# Side-chain changes at a nanobody–globin interface

A surface that sets carboxylates beside exposed nonpolar side chains poses a double problem: a binder must cover the hydrocarbon without stripping water from charges it cannot pair. Such a site, on a globin domain-containing protein, was approached with a 114-residue nanobody. All structures were computed, and the effect of each change was judged from the predicted interface rather than measured.

Target sequence: MNDYTIQLVKESFDLVEPMAPQAAALFHEHLSQMHPTLQSLLEGHADVQGEKLLQAVGETIRQLWEPGTLEPVVHGLGQRHAGLFGLRDEDYDAVGGALLKTLEQGLGPAFDDETRAAWVDVYAAMTGALKQVAADHAAR

Starting nanobody: QVQLVESGGGLVQAGGSLRLSCAASGSILSTHTVGWYRQAPGKQRELVAAILRNGKIVYADSVKGRFTLSRDNAKNTVYLQMNSLKPEDTAVYYCNVRSGGTYWGQGTQVTVSS

Modelled complex:
Amino acid sequence: MNDYTIQLVKESFDLVEPMAPQAAALFHEHLSQMHPTLQSLLEGHADVQGEKLLQAVGETIRQLWEPGTLEPVVHGLGQRHAGLFGLRDEDYDAVGGALLKTLEQGLGPAFDDETRAAWVDVYAAMTGALKQVAADHAAR
Amino acid sequence: QVQLVESGGGLVQAGGSLRLSCAASGSILSTHTVGWYRQAPGKQRELVAAILRNGKIVYADSVKGRFTLSRDNAKNTVYLQMNSLKPEDTAVYYCNVRSGGTYWGQGTQVTVSS
Repeated sequence: MNDYTIQLVKESFDLVEPMAPQAAALFHEHLSQMHPTLQSLLEGHADVQGEKLLQAVGETIRQLWEPGTLEPVVHGLGQRHAGLFGLRDEDYDAVGGALLKTLEQGLGPAFDDETRAAWVDVYAAMTGALKQVAADHAAR
Repeated sequence: QVQLVESGGGLVQAGGSLRLSCAASGSILSTHTVGWYRQAPGKQRELVAAILRNGKIVYADSVKGRFTLSRDNAKNTVYLQMNSLKPEDTAVYYCNVRSGGTYWGQGTQVTVSS
């Protein structure tokens, strides 16, 4: 993950943020279709709505200026959104799929192949860090 | 704080043309991502067109080939030329820029009669 990848994610997210309520609704719909049980789990743990999850993504992206800052940013995200620590690998895959589909639908042609690849890279790095923090908590 | 002012809206017959303007104080429109959005009554807001920091311009599929986004840096103004207008283009059109925060104009009404 490099500075160009981070720039692509930041610029595309800037285009989505003015439509945040609509994006949150789309994300909720896609997640419910892909993983109905996960939606119930998120609501039970953090009372999480699609809008709050999109806000969490936004918080991460705003703080991510360079690749080296990802781990501190994700640690702070986990503290504010503790339900994210309880997810299995297939849960993260469903959330990622719903997020990518939401971005594709909301951005249309602005979500080109290069931008999609950038989001895949950043999301994989985010979930990798979340899984490591969750593993550390379980080993205690 | 930056103020954005949209103008150029109005009533036009289907097939007609309008040019929307988004003017700002300072040079913010030449150095930041600028997006045009629209919202029809009872509908959700949607992205219409945007110019990115690197100069790339993108359009929604529903307007591609009919709308042209351009920027005049000397006037610190972004234009949306709307041709071949259809009744489904009827909406309030908003200009948006992000620079440390989010800046919106008040919107300009476009009404396309059949």

Numbering is sequential along each chain, not by an antibody scheme. The target presented acidic Glu11, Asp14, Asp112 and Glu114 alongside nonpolar Leu15, Pro18, Met19, Pro109 and Ala110. Each candidate was compared with the template, the best design up to that point.

## 1. Y59P/R98L

Y59P/R98L was expected to reduce affinity sharply, and no reliable pose emerged. Binder Arg98, in CDR3, had formed salt bridges with target Asp14 and Glu17, despite lying near target Arg62, while Tyr59 in CDR2 only grazed target Pro109. Leucine cannot pair with acids and proline constrains the backbone, so either could have been responsible.

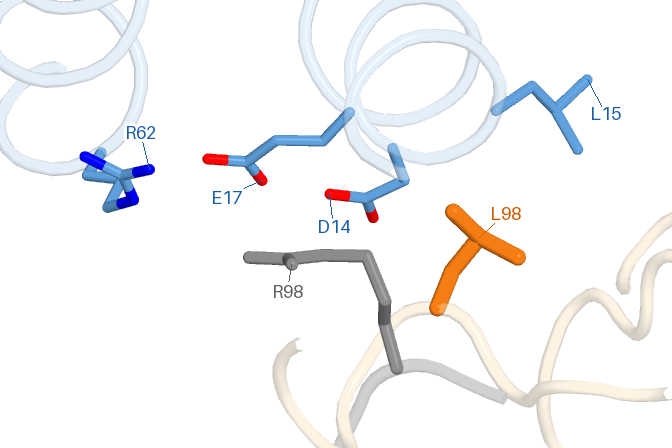
R98L, overlaid on the template's pose, is shown with target Asp14, Glu17 and Arg62 (old side chain gray, new orange, target residues blue). Throughout, dashed lines are the polar contacts of just the one model drawn; only those that persist from model to model count as bonds in the text.

## 2. A50L/R53Y

A large loss of affinity was also expected from A50L/R53Y. In CDR2, Ala50 had rested against target Leu15 and Arg53 against target Glu11. Crowding at the first position or lost positive charge at the second was plausible, but the model settled on no dependable arrangement.

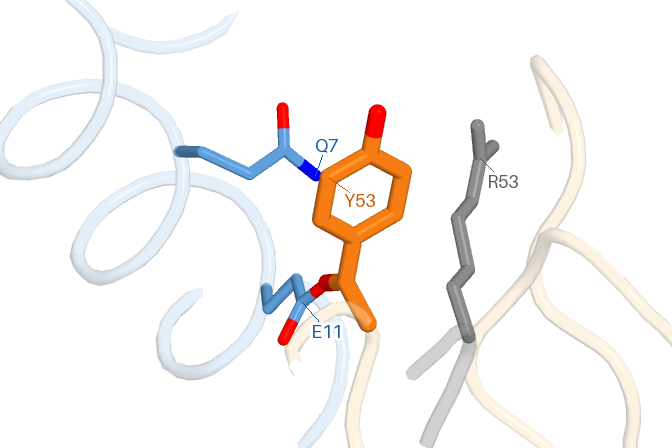
R53Y is shown with target Gln7 and Glu11.

## 3. L52V/R98Y

With L52V/R98Y, expected affinity fell steeply and the pose became uncertain. Valine shortened the CDR2 side chain that had touched target Leu15, and tyrosine removed the charge paired with target Asp14 and Glu17. Their effects could not be separated.

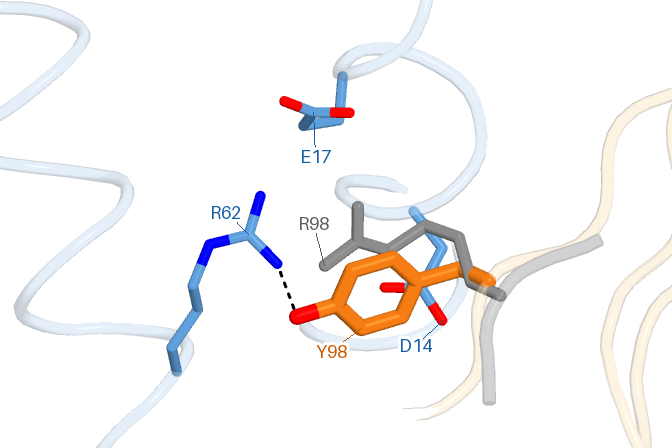
R98Y is shown with target Asp14, Glu17 and Arg62.

## 4. S99G

S99G was expected to leave affinity essentially unchanged. Neither serine nor glycine at this CDR3 position contacted the target consistently, suggesting that the hydroxyl contributed little. The starting design remained the template.

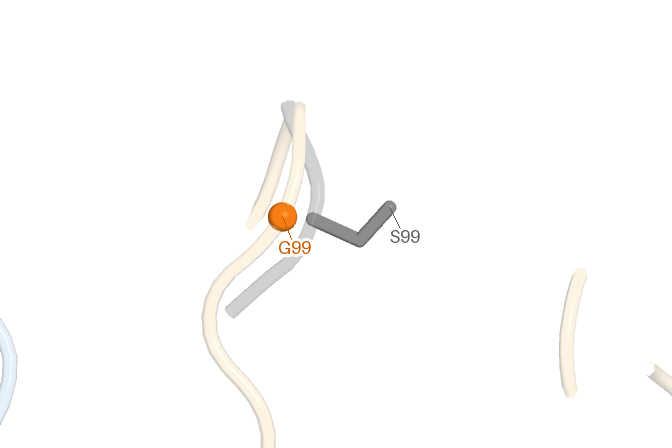
S99G is shown with no target residue close enough to draw.

## 5. T33I/L52S

T33I/L52S was expected to reduce affinity. Thr33 in CDR1 and Leu52 in CDR2 had both lain against target Leu15. One lost its hydroxyl and the other its nonpolar bulk, which may have disturbed that shared cover, although no trustworthy pose was obtained.

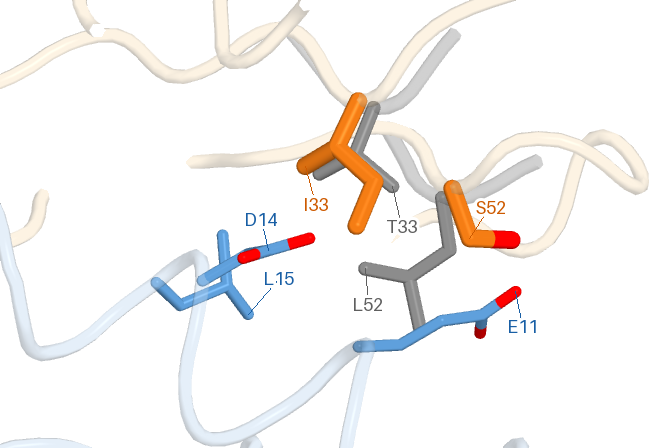
T33I/L52S is shown with target Glu11, Asp14 and Leu15.

## 6. L29I/V34A

Lower affinity was expected for L29I/V34A, again without a well-defined pose. Neither CDR1 residue had touched the target steadily, so contacts did not explain the result; altered packing within the nanobody was one possibility.

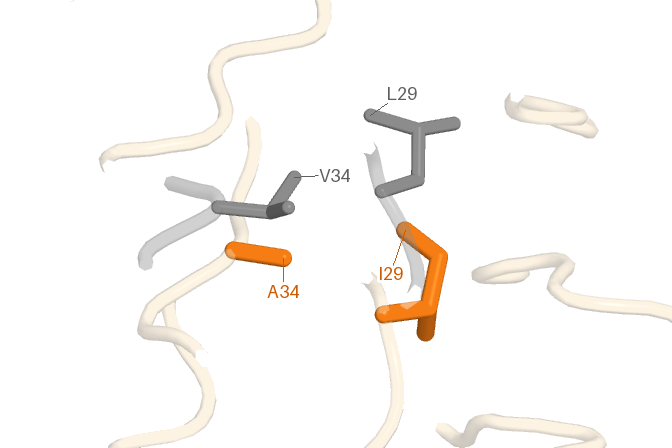
L29I/V34A is shown with no target residue within drawing range.

## 7. L52R

L52R was expected to enhance affinity, and it became the template. Where leucine had leaned on target Leu15, arginine formed a salt bridge with target Glu11 and a hydrogen bond to target Thr115. This CDR2 position bordered both nonpolar and acidic surface, and a long cation apparently made better use of it.

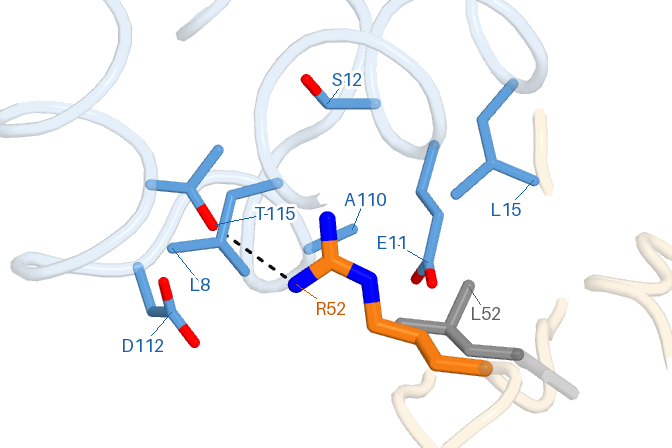
L52R is shown with target Glu11, Leu15, Asp112 and Thr115.

## 8. I51G/R98H

A gain in affinity was expected from I51G/R98H, and both changes were carried forward. His98 gave up arginine's salt bridges but stayed against target Asp14, hydrogen-bonded to its backbone and avoided the like-charge approach to target Arg62. Position 51 in CDR2 made no steady contact before or after.

Elsewhere, binder Arg52 gained a salt bridge with target Asp112, Thr33 packed against target Glu11, and the Arg53 backbone hydrogen-bonded to that glutamate. Glycine may have let CDR2 settle differently, but neither change was tested alone.

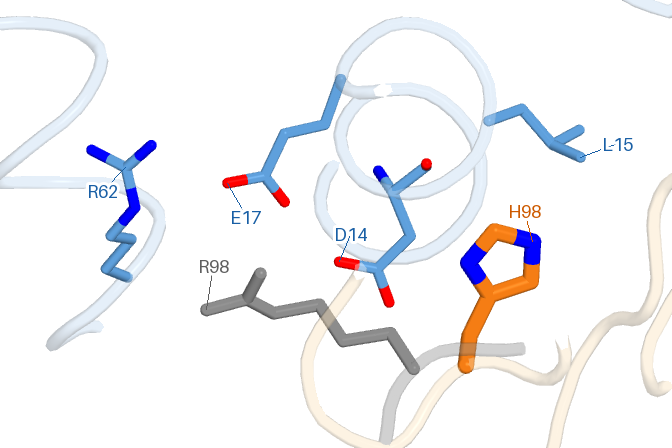
R98H is shown with target Asp14, Glu17 and Arg62.

## 9. T33Y

T33Y was expected to reduce affinity. Threonine had hydrogen-bonded to target Glu11 and touched target Leu15. Tyrosine still lay against Glu11 but lost both those interactions, bonding instead to target Asp14. Binder Arg52 also exchanged its bridge to target Asp112 for a hydrogen bond to the backbone of target Ala110. The ring was probably too large to preserve the surrounding network.

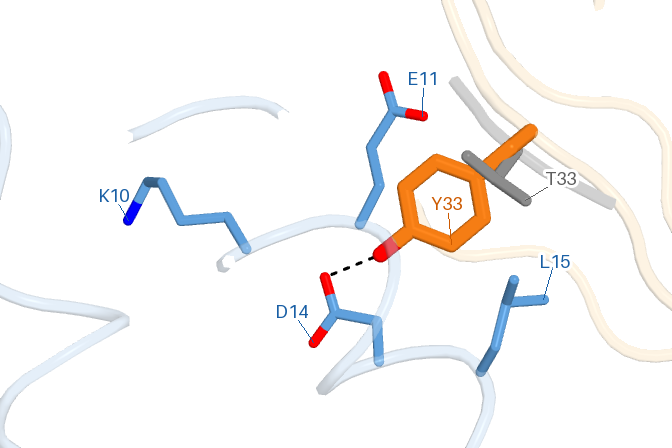
T33Y is shown with target Glu11, Asp14 and Leu15.

## 10. R53D/V58R

For R53D/V58R, the expected reduction in affinity was large, and no credible pose was found. Aspartate brought negative charge to a CDR2 position beside target Glu11, while arginine replaced a valine that had fitted against nonpolar target Pro109 and Ala110. Either mismatch might have sufficed.

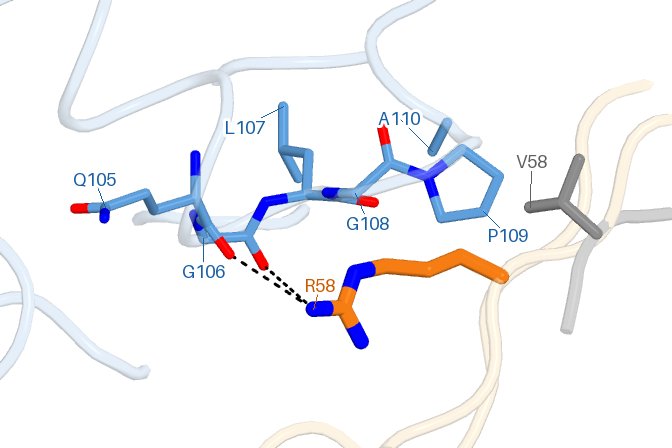
V58R is shown with the target segment from Gln105 to Ala110.

## 11. H98E

H98E alone was expected to reduce affinity severely. Glutamate still touched target Asp14 but lost the hydrogen bond to its backbone, and placed a carboxylate near both Asp14 and target Glu17. Repulsion was the likely cause. Farther off, binder Arg45 lost its hydrogen bond to the backbone of target Pro18, and Val58 its contact with target Pro109.

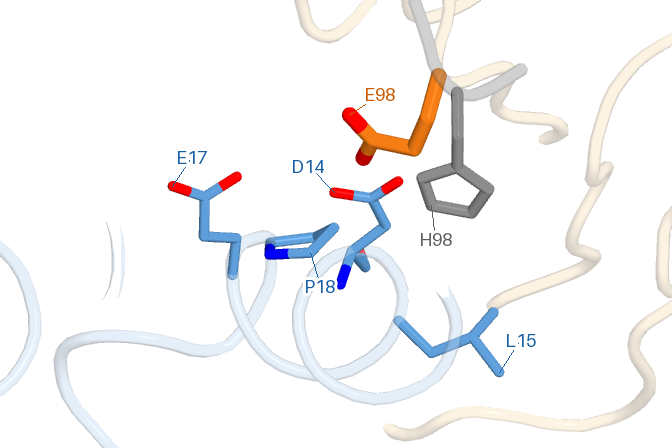
H98E is shown with target Asp14, Glu17 and Pro18.

## 12. G35R

Expected affinity dropped markedly with G35R, which gave no reliable pose. Gly35 in CDR1 had just brushed target Leu15. Although acids lay nearby, there was probably no room for a long, charged side chain over this leucine.

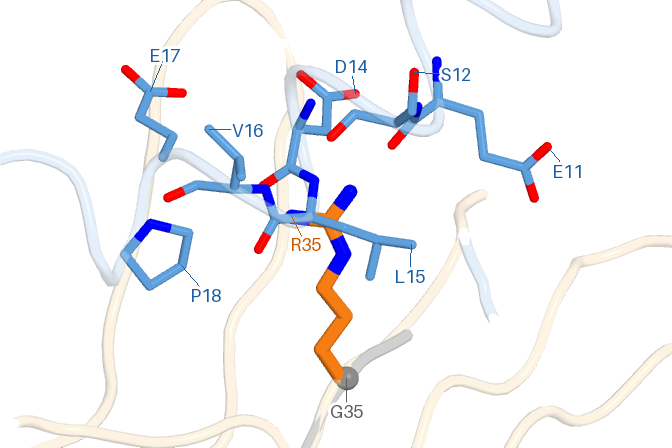
G35R, overlaid on the template's pose, is shown with target Glu11, Asp14, Leu15 and Pro18.

## 13. R52S/N54S

R52S/N54S was expected to reduce affinity greatly, and the nanobody adopted a different pose. Ser52 touched target Glu11 and Leu15 but could not replace arginine's salt bridges with Glu11 and target Asp112. Ser54, at a CDR2 position previously without steady contact, hydrogen-bonded to Glu11. Loss of the bridges was a likely explanation, though the second change may have contributed.

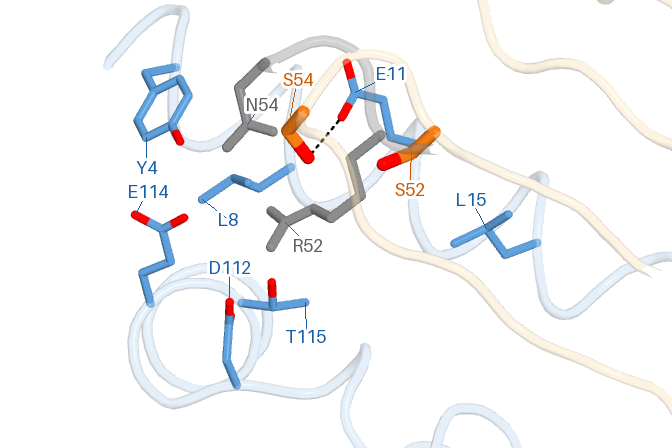
R52S/N54S is shown with target Glu11, Leu15, Asp112 and Thr115.

## 14. K56R

No appreciable change in affinity was expected from K56R. Lys56 in CDR2 had paired with target Asp112 in the starting design but lacked steady contact in the template. Arginine restored that bridge, perhaps adding little because binder Arg52 already engaged the same acid. The template was retained.

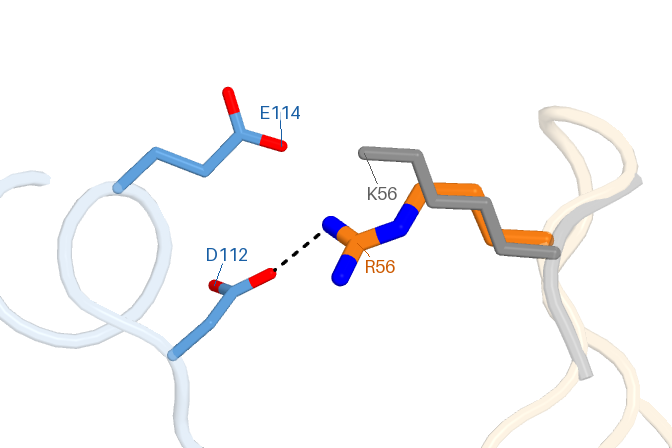
K56R is shown with target Asp112 and Glu114.

## 15. S30R

Affinity was expected to stay about the same with S30R, which was not adopted. Neither side chain at this CDR1 position engaged the target steadily, so positive charge without a partner seemed to offer nothing.

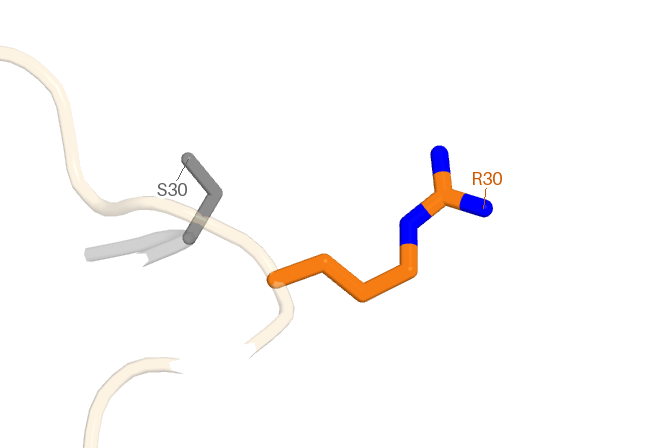
S30R is shown with no target residue near enough to appear.

## 16. V34M/Y59M

V34M/Y59M left expected affinity much as it was and was set aside. Like their predecessors, Met34 only skimmed target Leu15 and Met59 target Pro109. Binder Thr33 lost its hydrogen bond and packing with target Glu11, and Arg52 its packing there, at no evident net cost.

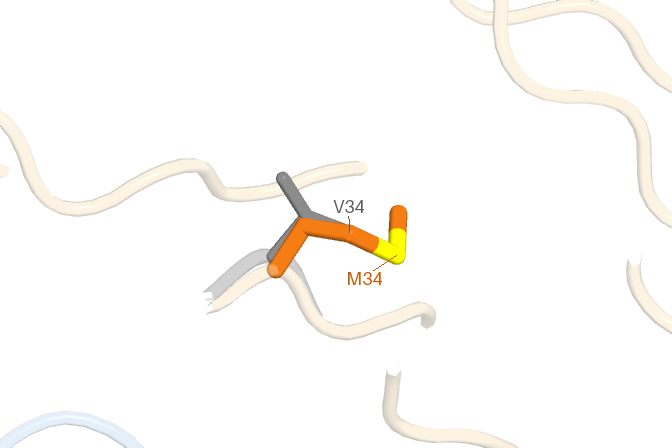
V34M is shown with no target residue in drawing range.

## 17. T31I/K56R

Together, T31I/K56R were expected to enhance affinity, and the candidate became the template. Arg56 now bridged both target Asp112 and Glu114, although binder His98 lost its hydrogen bond to the backbone of target Asp14. Position 31 in CDR1 made no steady contact as threonine or isoleucine. Because K56R alone had been neutral, Ile31 appeared to matter indirectly, alone or in combination, in a way the contacts did not reveal.

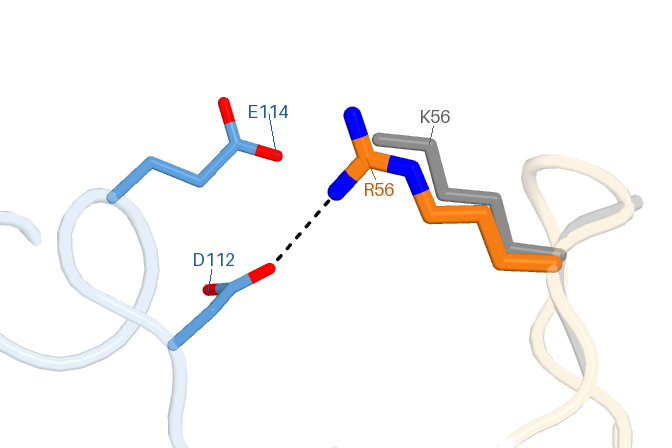
K56R is shown beside target Asp112 and Glu114.

## 18. R53N

R53N was expected to reduce affinity and was not kept. Arginine had lain against target Gln7 and hydrogen-bonded through its backbone to target Glu11; asparagine scarcely reached either. Binder Thr33 lost its contacts with Glu11, and Arg52 its packing there. New contacts from binder Arg52 to the backbone of target Leu8, and from Arg56 to target Asp112, evidently did not compensate. Arginine's length and charge may have steadied CDR2 against this helix.

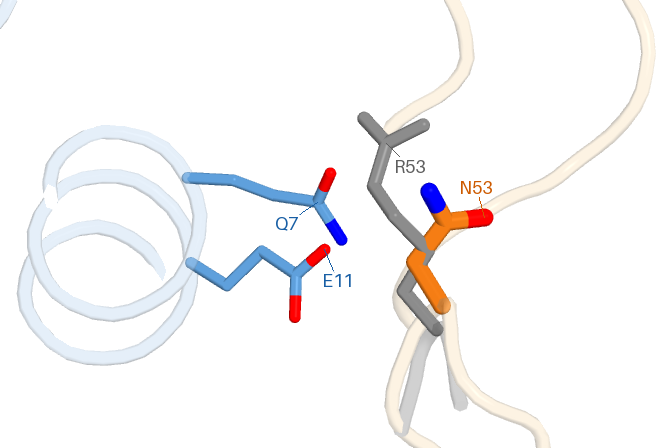
R53N is shown with target Gln7 and Glu11.

## The resulting design

Candidate 17 was the best overall, carrying T31I/I51G/L52R/K56R/R98H. Its interface was predicted with confidence, and its expected affinity was far above that of the starting nanobody.

Final sequence: QVQLVESGGGLVQAGGSLRLSCAASGSILSIHTVGWYRQAPGKQRELVAAGRRNGRIVYADSVKGRFTLSRDNAKNTVYLQMNSLKPEDTAVYYCNVHSGGTYWGQGTQVTVSS

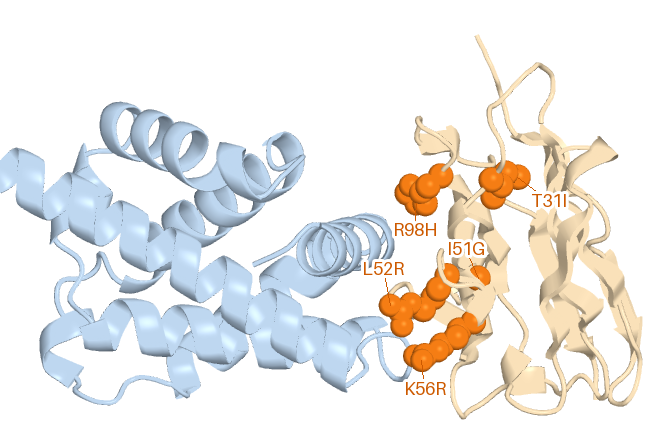
The final complex is shown with the target pale blue, the binder pale orange and side chains differing from the start as orange spheres.

## What the predictions favored

The predictions favored long cations in CDR2 that reached specific partners: Arg52 for target Glu11, Asp112 and Thr115, Arg53 along target Gln7 and Glu11, and, in company with Ile31, Arg56 for target Asp112 and Glu114. Small, polar Thr33 suited the boundary between target Glu11 and Leu15. His98, introduced with Gly51, was accommodated beside target Asp14.

The nonpolar surface was covered by binder Ala50 at target Leu15 and Val58 at target Pro109 and Ala110. Framework residues Tyr37, Arg45, Leu47 and Trp104 enclosed target Pro18 and Met19, though none was varied.

The clearest things to avoid were bulk at binder positions 33 and 35, an acid at 98 and a short, neutral side chain at 53. Paired changes also cautioned, less conclusively, against shortening residue 52, enlarging residue 50 or charging residue 58. Overall, the models favored positive charge placed directly against the target's acids, with compact side chains around its Leu15.